Designing a small binder for a chalcone isomerase domain-containing protein

A tryptophan stands beside a phenylalanine on a loop of the target, a chalcone isomerase domain-containing protein from Gammaproteobacteria. The starting binder, an 82-residue helical protein, fits around this pair. All structures here are models, and the effects on binding are computed estimates that no experiment has tested.

Target sequence: MIYKVSFLLIALMSVKQTFAEELTTAPLYKQYDSWSYDHYRVITNNTRTLWFVDYYAISHRQNAQGDNALILTFIPDKLTQQKVRTATIEALEGSNLGINIHDPSIQKLANSLSVSLVKGDVIAIIYNGKSMQVQHNSDVIYQARSTSQQSMALSNIWLGESPVDDLL

Starting binder: MRRLTPEEKTERLLERLRDPDTLRRALAAIRAGREGPRGTPGSRRLARALAPFAGKRPEDLTEEQLRVLAEEFRKFFDKYID

Co-folded model of the target and the binder:
């Protein structure tokens, strides 16, 4: 009797804790100050087009130290969180030979970047020599060391040896 | 915005493809084999389905052929766009 009750309570607490953790991790980066990229000068502007449909405008910028910023302005009316996640995972896989897409750091990056988007939304990816920050409309949604594998994998999507498109 | 049905998405793409500049861009992308070897399986499937259109000019296409283009593009775009 006591054993069966204790086992059931442990299982229920595990389910609640998992659900609560998922809910509380969504806004993990709200306490981070959003970085300005006004001092990053434009190197190249282009548009990513899927066949004949414009997907986002992209601005590649650099600061005086040569650190990169990538500013994406989305063109479609709406992209769901799941479609953004799918596109992010595909871009990471296609631009990073041999990447382990199941690595926890890669999954955390993809999940953090998986926000729903509407026309005109901006995703800013900013490197400053020590860290990399991702913003959605000036709200910080991800931050990591610039030399981490996930930070380097992210920049490879546009600036690597096998980018998703010949834009930059 | 309310979710569009597949039929409504196809009709929107069809209306865009009736614009001559849009149709020329689409046909140029088809001729170039857009998405090439680095494309996803879905992109490669689309390129194969559209190969019969690669030699066509805008004036060579019937309304029925434009609808086929719109439907094939809609199947591809459903993965990325609402």
């Amino acid at each position: 009797m006591i054993y069966k009750v204790s086992f059931l309570l442990i299982a229920l607490m595990s389910v609640k804790q998992t659900f609560a953790e998922e809910l509380t991790t969504a806004p993990l980066y709200k306490q981070y100050d959003s970085w300005s990229y006004d001092h990053y000068r434009v190197i190249t502007n282009n548009t990513r087009t899927l066949w004949f449909v414009d997907y986002y405008a992209i601005s590649h910028r650099q600061n005086a130290q040569g650190d990169n910023a990538l500013i994406l302005t989305f063109i479609p009316d709406k992209l769901t969180q799941q479609k953004v996640r799918t596109a992010t995972i595909e871009a990471l896989e296609g631009s990073n030979l041999g990447i382990n897409i199941h690595d926890p750091s890669i999954q955390k990056l993809a999940n953090s970047l998986s926000v729903s988007l509407v026309k005109g939304d901006v995703i800013a990816i900013i490197y400053n020599g020590k860290s990399m920050q991702v913003q959605h409309n000036s709200d910080v949604i991800y931050q990591a060391r610039s030399t981490s594998q996930q930070s380097m994998a992210l920049s490879n999507i546009w600036l690597g040896e096998s980018p998703v498109d010949d834009l930059l | 915005m309310r979710r569009l049905t597949p039929e409504e998405k196809t009709e929107r793409l069809l209306e865009r493809l009736r614009d001559p500049d849009t149709l020329r861009r689409a046909l140029a992308a088809i001729r170039a084999g857009r998405e090439g070897p680095r494309g996803t399986p879905g992109s490669r499937r689309l390129a194969r389905a559209l190969a019969p259109f690669a030699g066509k000019r805008p004036e060579d296409l019937t309304e029925e052929q434009l609808r086929v283009l719109a439907e094939e593009f809609r199947k591809f775009f459903d993965k990325y766009i609402d």

The aromatic pair is the target's W51 and F52. Every swap is made in the binder, and each variant is built from and compared with the template, the best design so far.

What does R16A+E35F+A47V do? The binder's E35 rests on target W51, A47 grazes it, and R16 brushes target F52 and V53.

Prediction: The variant ranks far worse and yields no reliable pose. Larger side chains may crowd the tryptophan, but no single swap can be blamed.

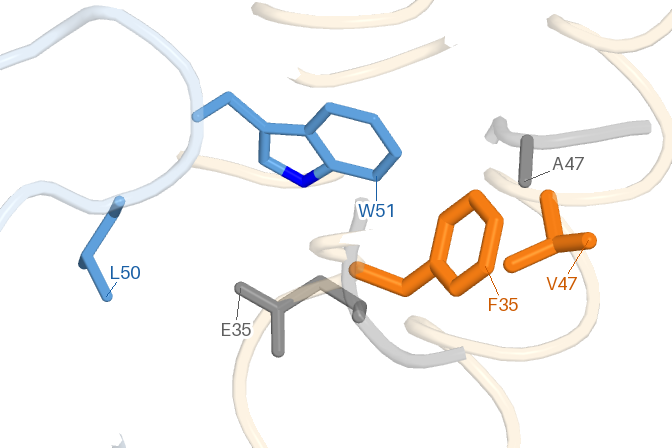
E35F and A47V near target L50 and W51, with old side chains gray, new ones orange and target residues blue. Each close-up shows one of several predicted models, with close polar atoms joined by dashes; the text follows the consensus of the predictions, so the two can differ.

How does L17N+E35A+L46A fare? The binder's L17 lies against target F52, while E35 and L46 lie against target W51.

Prediction: Predicted binding is greatly reduced, and the placement becomes uncertain. Losing so much nonpolar contact at once probably loosens the hold on the aromatic pair.

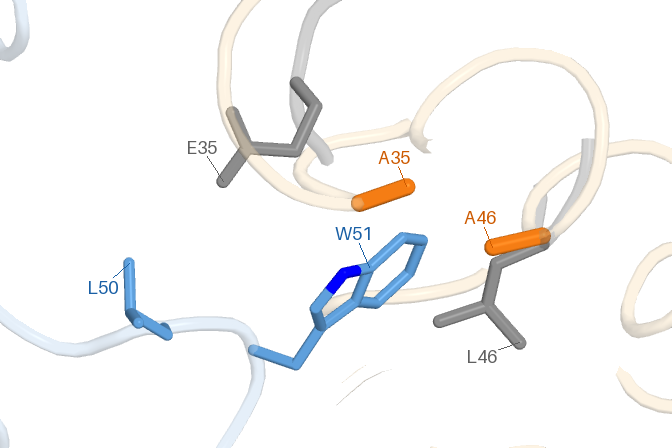
E35A and L46A near target L50 and W51, overlaid on the template's pose.

Both A29 and L46 of the binder touch target W51. What follows from A29V+L46A?

Prediction: This pair is far inferior by the score. V29 keeps its contact, A46 hardly reaches the ring, and the binder's I30 and L50 move against it, while its I81 leaves target P76. The repacking may fit less well, though the contacts give no clear cause.

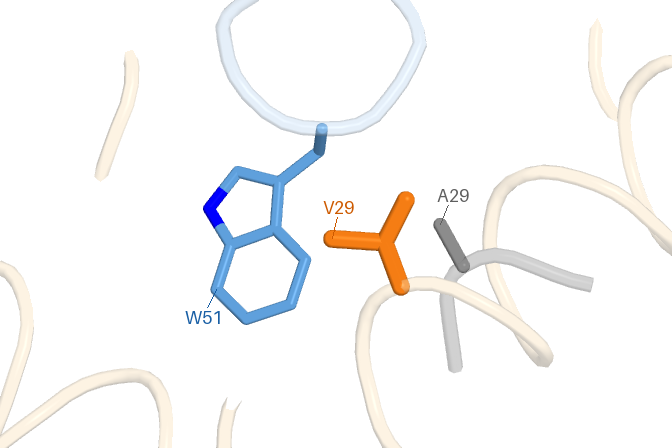
A29V beside target W51.

What about F73Y+F77W+I81K? The binder's F73 covers target W51 and F52, and F77 spans target L50 through V53. Binder I81 meets target Y55, P76 and L79, with a backbone hydrogen bond to target K83.

Prediction: The combination is predicted to be very harmful, leaving no dependable pose. Added polarity, bulk and charge plausibly suit these nonpolar surfaces poorly.

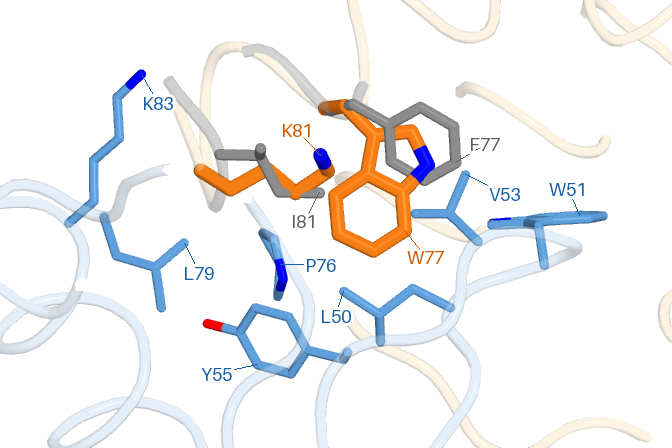
I81K and F77W overlaid on the template's pose, near target W51, Y55, L79 and K83.

Where does L13V+G39N+S43E land? The binder's L13 leans on target F52, G39 has no lasting contact, and S43 skims target W51.

Prediction: It ranks better and becomes the template. E43 forms a salt bridge with target R48 and rests on target L50, while N39 makes a backbone hydrogen bond with target V164. Binder T40 and P41 also engage, against target V164 and E90 respectively. These new anchors likely outweigh V13's fainter touch on target F52.

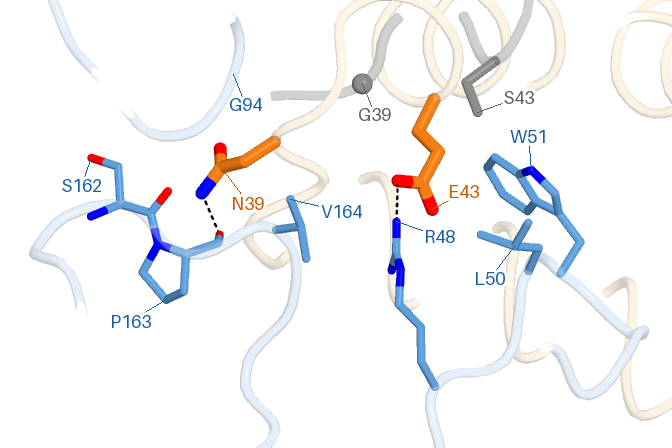
S43E and G39N near target R48, L50, P163 and V164.

What happens with R44E+F76Y? The binder's R44 lightly touches target G94, and F76 sits on target L50 and W51.

Prediction: Predicted binding is sharply reduced. E44 has no steady partner, Y76 keeps only target W51, and binder residues 40 to 42 lose their hold on target V164 and E90. A negative charge near this acidic part of the target may be unfavorable, as may the added hydroxyl.

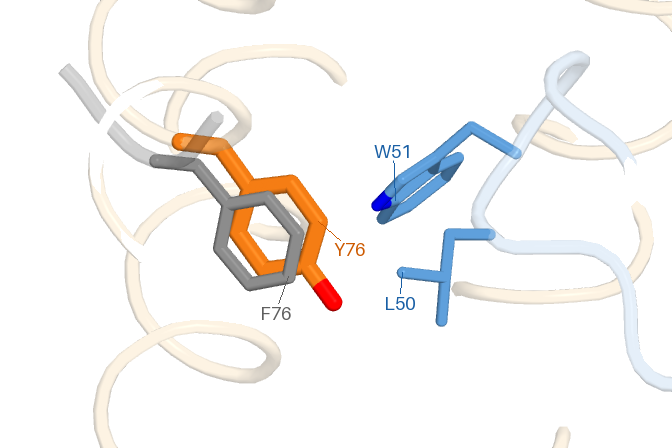
F76Y beside target L50 and W51.

The binder's P37 just reaches target D165, and L46 still presses on target W51. What does P37R+L46A bring?

Prediction: The pair is superior by the score and is carried forward. R37 only brushes target V164 and D165, but its neighbor R38 gains a salt bridge to target D165. Binder A46 and L50 both contact target W51. Positive charge probably suits the target's acidic tail, and alanine at 46 is evidently tolerable here despite appearing in earlier losing variants.

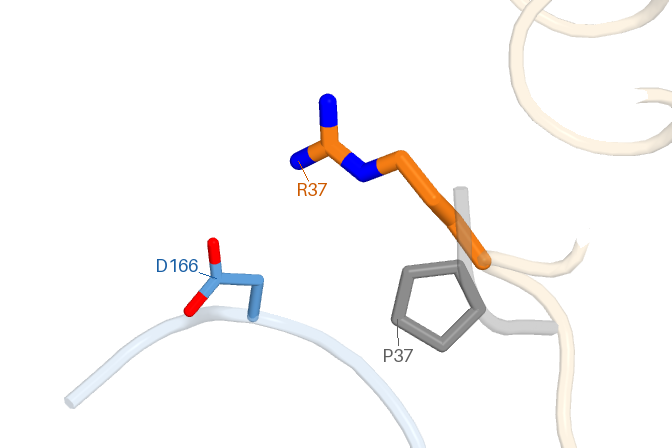
P37R near target D166.

How does N39R+Y80F+I81D compare? The binder's N39 hydrogen-bonds to target P163's backbone. Y80 lies along target T86, A87 and E90, hydrogen-bonding to E90, and I81 covers target L50, V53 and Y55.

Prediction: It ranks much worse. R39 and D81 scarcely touch the target, F80 retains only target A87, and binder R38 loses its salt bridge. Lost hydrogen bonds and a charge in place of isoleucine could each contribute.

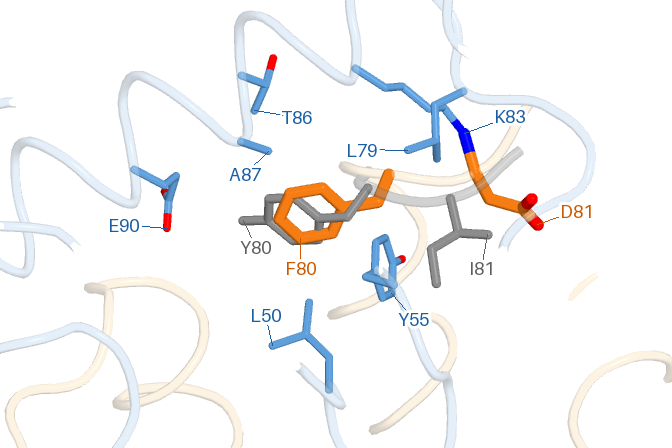
Y80F and I81D near target Y55, K83, A87 and E90.

What is the effect of R16N+G42S+L61F? The binder's R16 rests on target F52, G42 bonds through its backbone to target E90, and L61 has no stable target contact.

Prediction: Predicted binding is improved, and these swaps join the template. S42 keeps the backbone bond and adds a side-chain hydrogen bond to target E90. N16 stays on target F52, F61 remains off the interface, and binder R37 and R38 settle against target D166 and D165. The serine hydroxyl is a plausible contributor, although no variant isolates it.

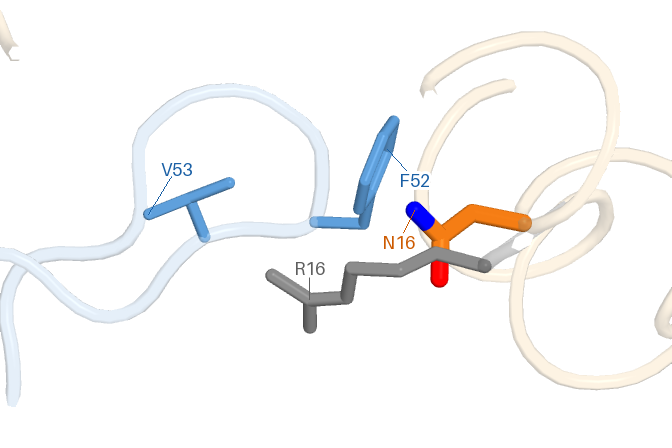
R16N beside target F52 and V53.

What comes of N39I+F76M+K79R? The binder's N39 hydrogen-bonds to the backbone of target P163 and V164, F76 contacts target L50 and W51, and K79 pairs with target E90.

Prediction: The set is predicted to be strongly harmful. R79 preserves the salt bridge, but I39 loses the hydrogen bonds, M76 lets go of target L50, and binder R37 releases target D166. Isoleucine has no amide side chain, which may leave the binder's loop unanchored.

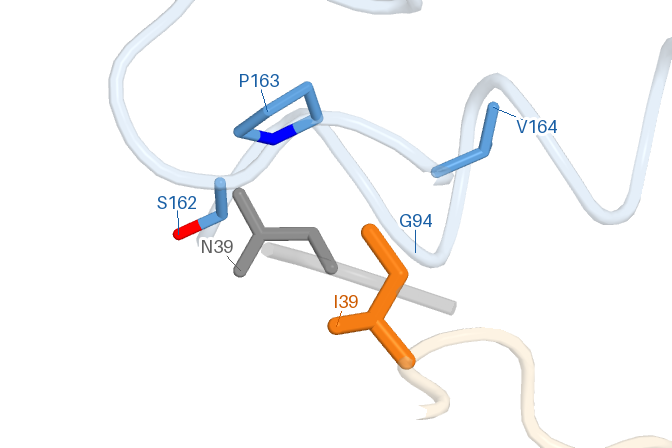
N39I near target G94, P163 and V164.

Binder V13 touches target F52, and R44 now hydrogen-bonds to target G94's backbone. How does V13Q+R44L perform?

Prediction: It is markedly inferior by the score. Q13 hardly meets target F52, L44 finds no regular partner, and binder R37 loses its bridge to target D166. Glutamine is likely a poorer match for the ring, and leucine cannot replace arginine's side-chain hydrogen bond.

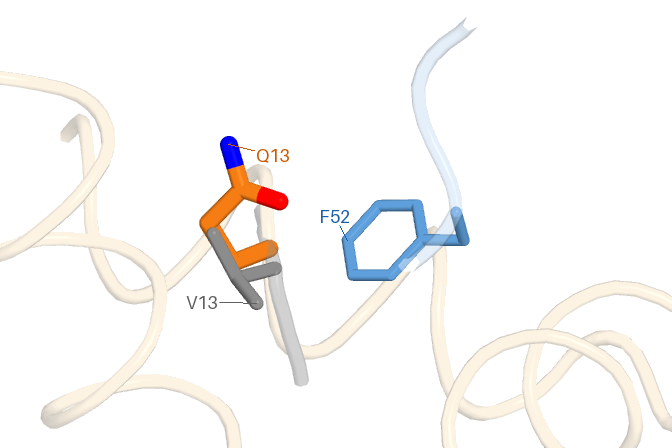
V13Q beside target F52.

What does R37K+R38N+E43L change? The binder's R37 forms a salt bridge with target D166, R38 with target D165 and D166, and E43 with target R48.

Prediction: Predicted binding is heavily reduced. All these bridges disappear, although L43 still lies on target W51. Charge pairing appears to matter, and lysine does not reproduce arginine's contacts in this combination.

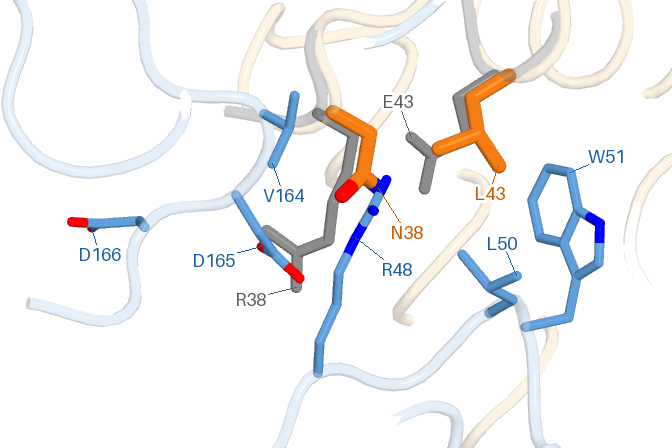
R38N and E43L near target R48, W51, D165 and D166.

What about N39T+R44P+Y80F? The binder's N39 bonds to target P163 and V164, R44 to target G94, and Y80 to target E90.

Prediction: The variant ranks far worse, with no trustworthy pose. Each swap removes or shortens a hydrogen-bonding side chain, and proline may also distort the binder's third helix.

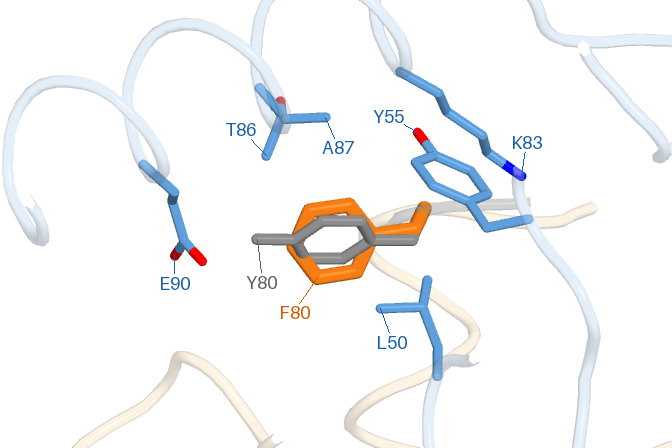
Y80F overlaid on the template's pose, near target L50, Y55, A87 and E90.

How does N39R+S42P+K79F turn out? Binder N39 holds target P163 and V164, while S42 and K79 both make polar contacts with target E90.

Prediction: These swaps are predicted to be very harmful. R39 disengages, P42 merely rests on target E90, and F79 lies on target T86. Proline lacks both a backbone NH and a hydroxyl, and phenylalanine has no charge, so the glutamate probably goes short of partners.

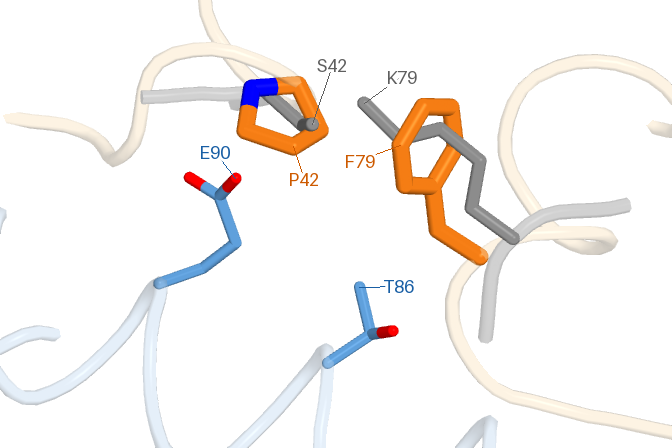
K79F and S42P near target T86 and E90.

Where does R37Y+Y80L+I81A rank? The binder's R37 pairs with target D166, Y80 contacts target L50, Y55, A87 and E90, and I81 sits on target Y55 and L79.

Prediction: It ranks much worse, and the binder shifts position. Y37 and A81 make only glancing contacts, while L80 lies on target K83. Smaller side chains at 80 and 81 likely underfill their site, with the lost salt bridge adding to the cost.

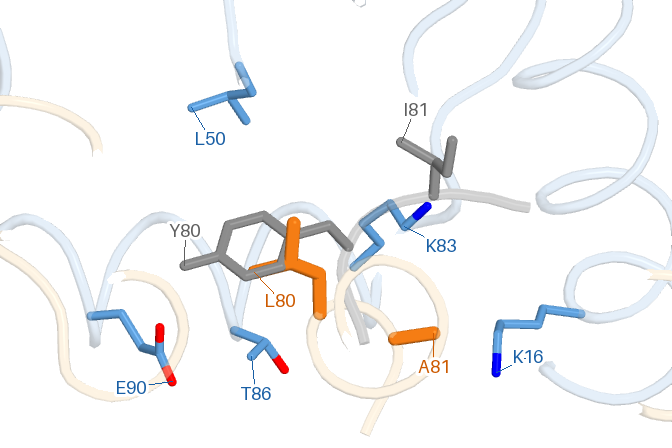
Y80L and I81A near target L50, K83, T86 and E90, with the template overlaid on the new pose.

What follows from A29L+T40H+I81Y? Binder A29 touches target W51, T40 meets target E90 and V164, and I81 contacts target Y55 and L79.

Prediction: The result is far inferior by the score and cannot be placed with confidence. Every swap adds bulk at an existing contact, so crowding is a reasonable guess.

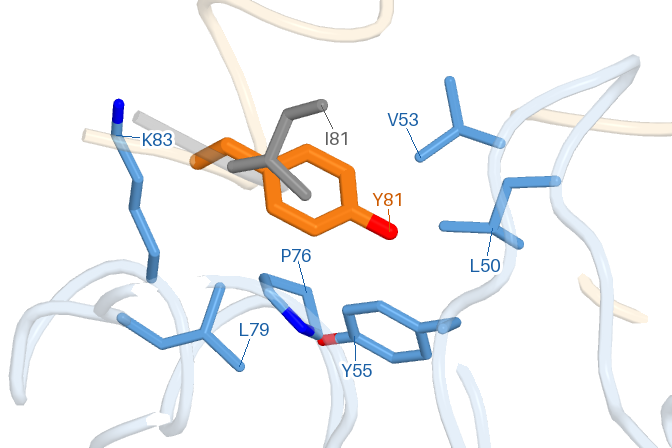
I81Y overlaid on the template's pose, near target Y55, P76, L79 and K83.

What does R37F+I81D do? The binder's R37 bridges to target D166, and I81 nestles against target Y55 and L79.

Prediction: Predicted binding is greatly reduced, and no convincing pose emerges. The pair takes charge away from an acidic partner and brings charge to a nonpolar patch, both probably mismatches.

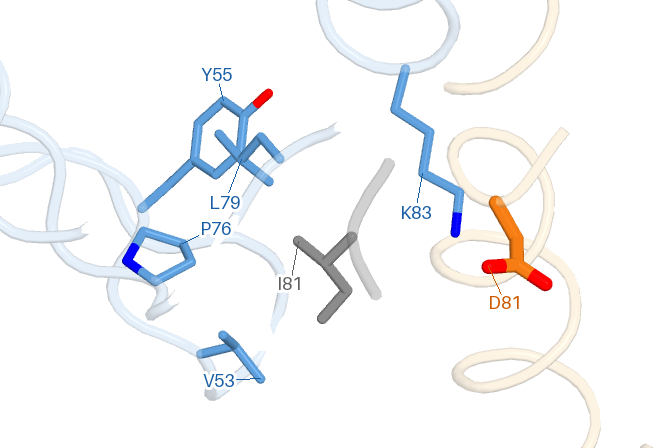
I81D overlaid on the template's pose, near target V53, Y55, L79 and K83.

The best design overall carries L13V+R16N+P37R+G39N+G42S+S43E+L46A+L61F. It ranks far better than the start, and its interface is predicted with confidence.

Final binder: MRRLTPEEKTERVLENLRDPDTLRRALAAIRAGREGRRNTPSERRAARALAPFAGKRPEDFTEEQLRVLAEEFRKFFDKYID

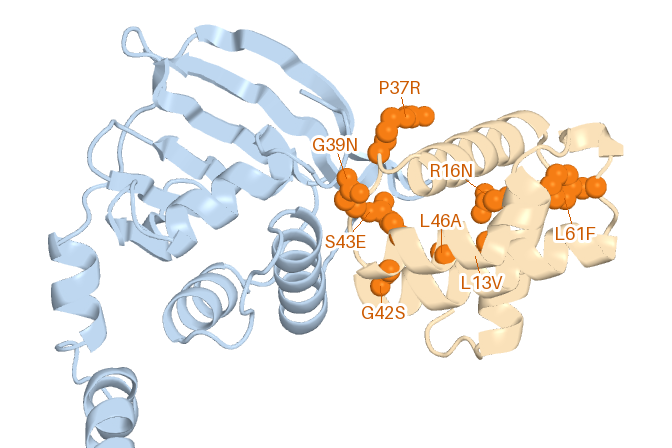
The whole final complex, with the target pale blue, the binder pale orange and side chains that differ from the start as orange spheres.

The predictions favor a close, largely nonpolar cradle for target W51 and F52, built from binder V13, L17, A29, I30, A46, F73, F76 and F77. Beside it, they favor tyrosine at binder 80, which offers both a ring and a hydrogen bond to target E90, and isoleucine at 81 against target Y55 and L79.

Around this core, the models prefer matched polar partners: arginines at binder 37 and 38 for target D165 and D166, glutamate at 43 for target R48, and serine at 42 and lysine at 79 for target E90. Asparagine at 39 and arginine at 44 supply hydrogen bonds to the target's backbone.

The predictions argue against extra bulk at binder 29, polar additions to the phenylalanine cluster, prolines at 42 or 44, and charged or resized side chains at 81. Because the swaps always come in groups, these preferences are inferences from combinations.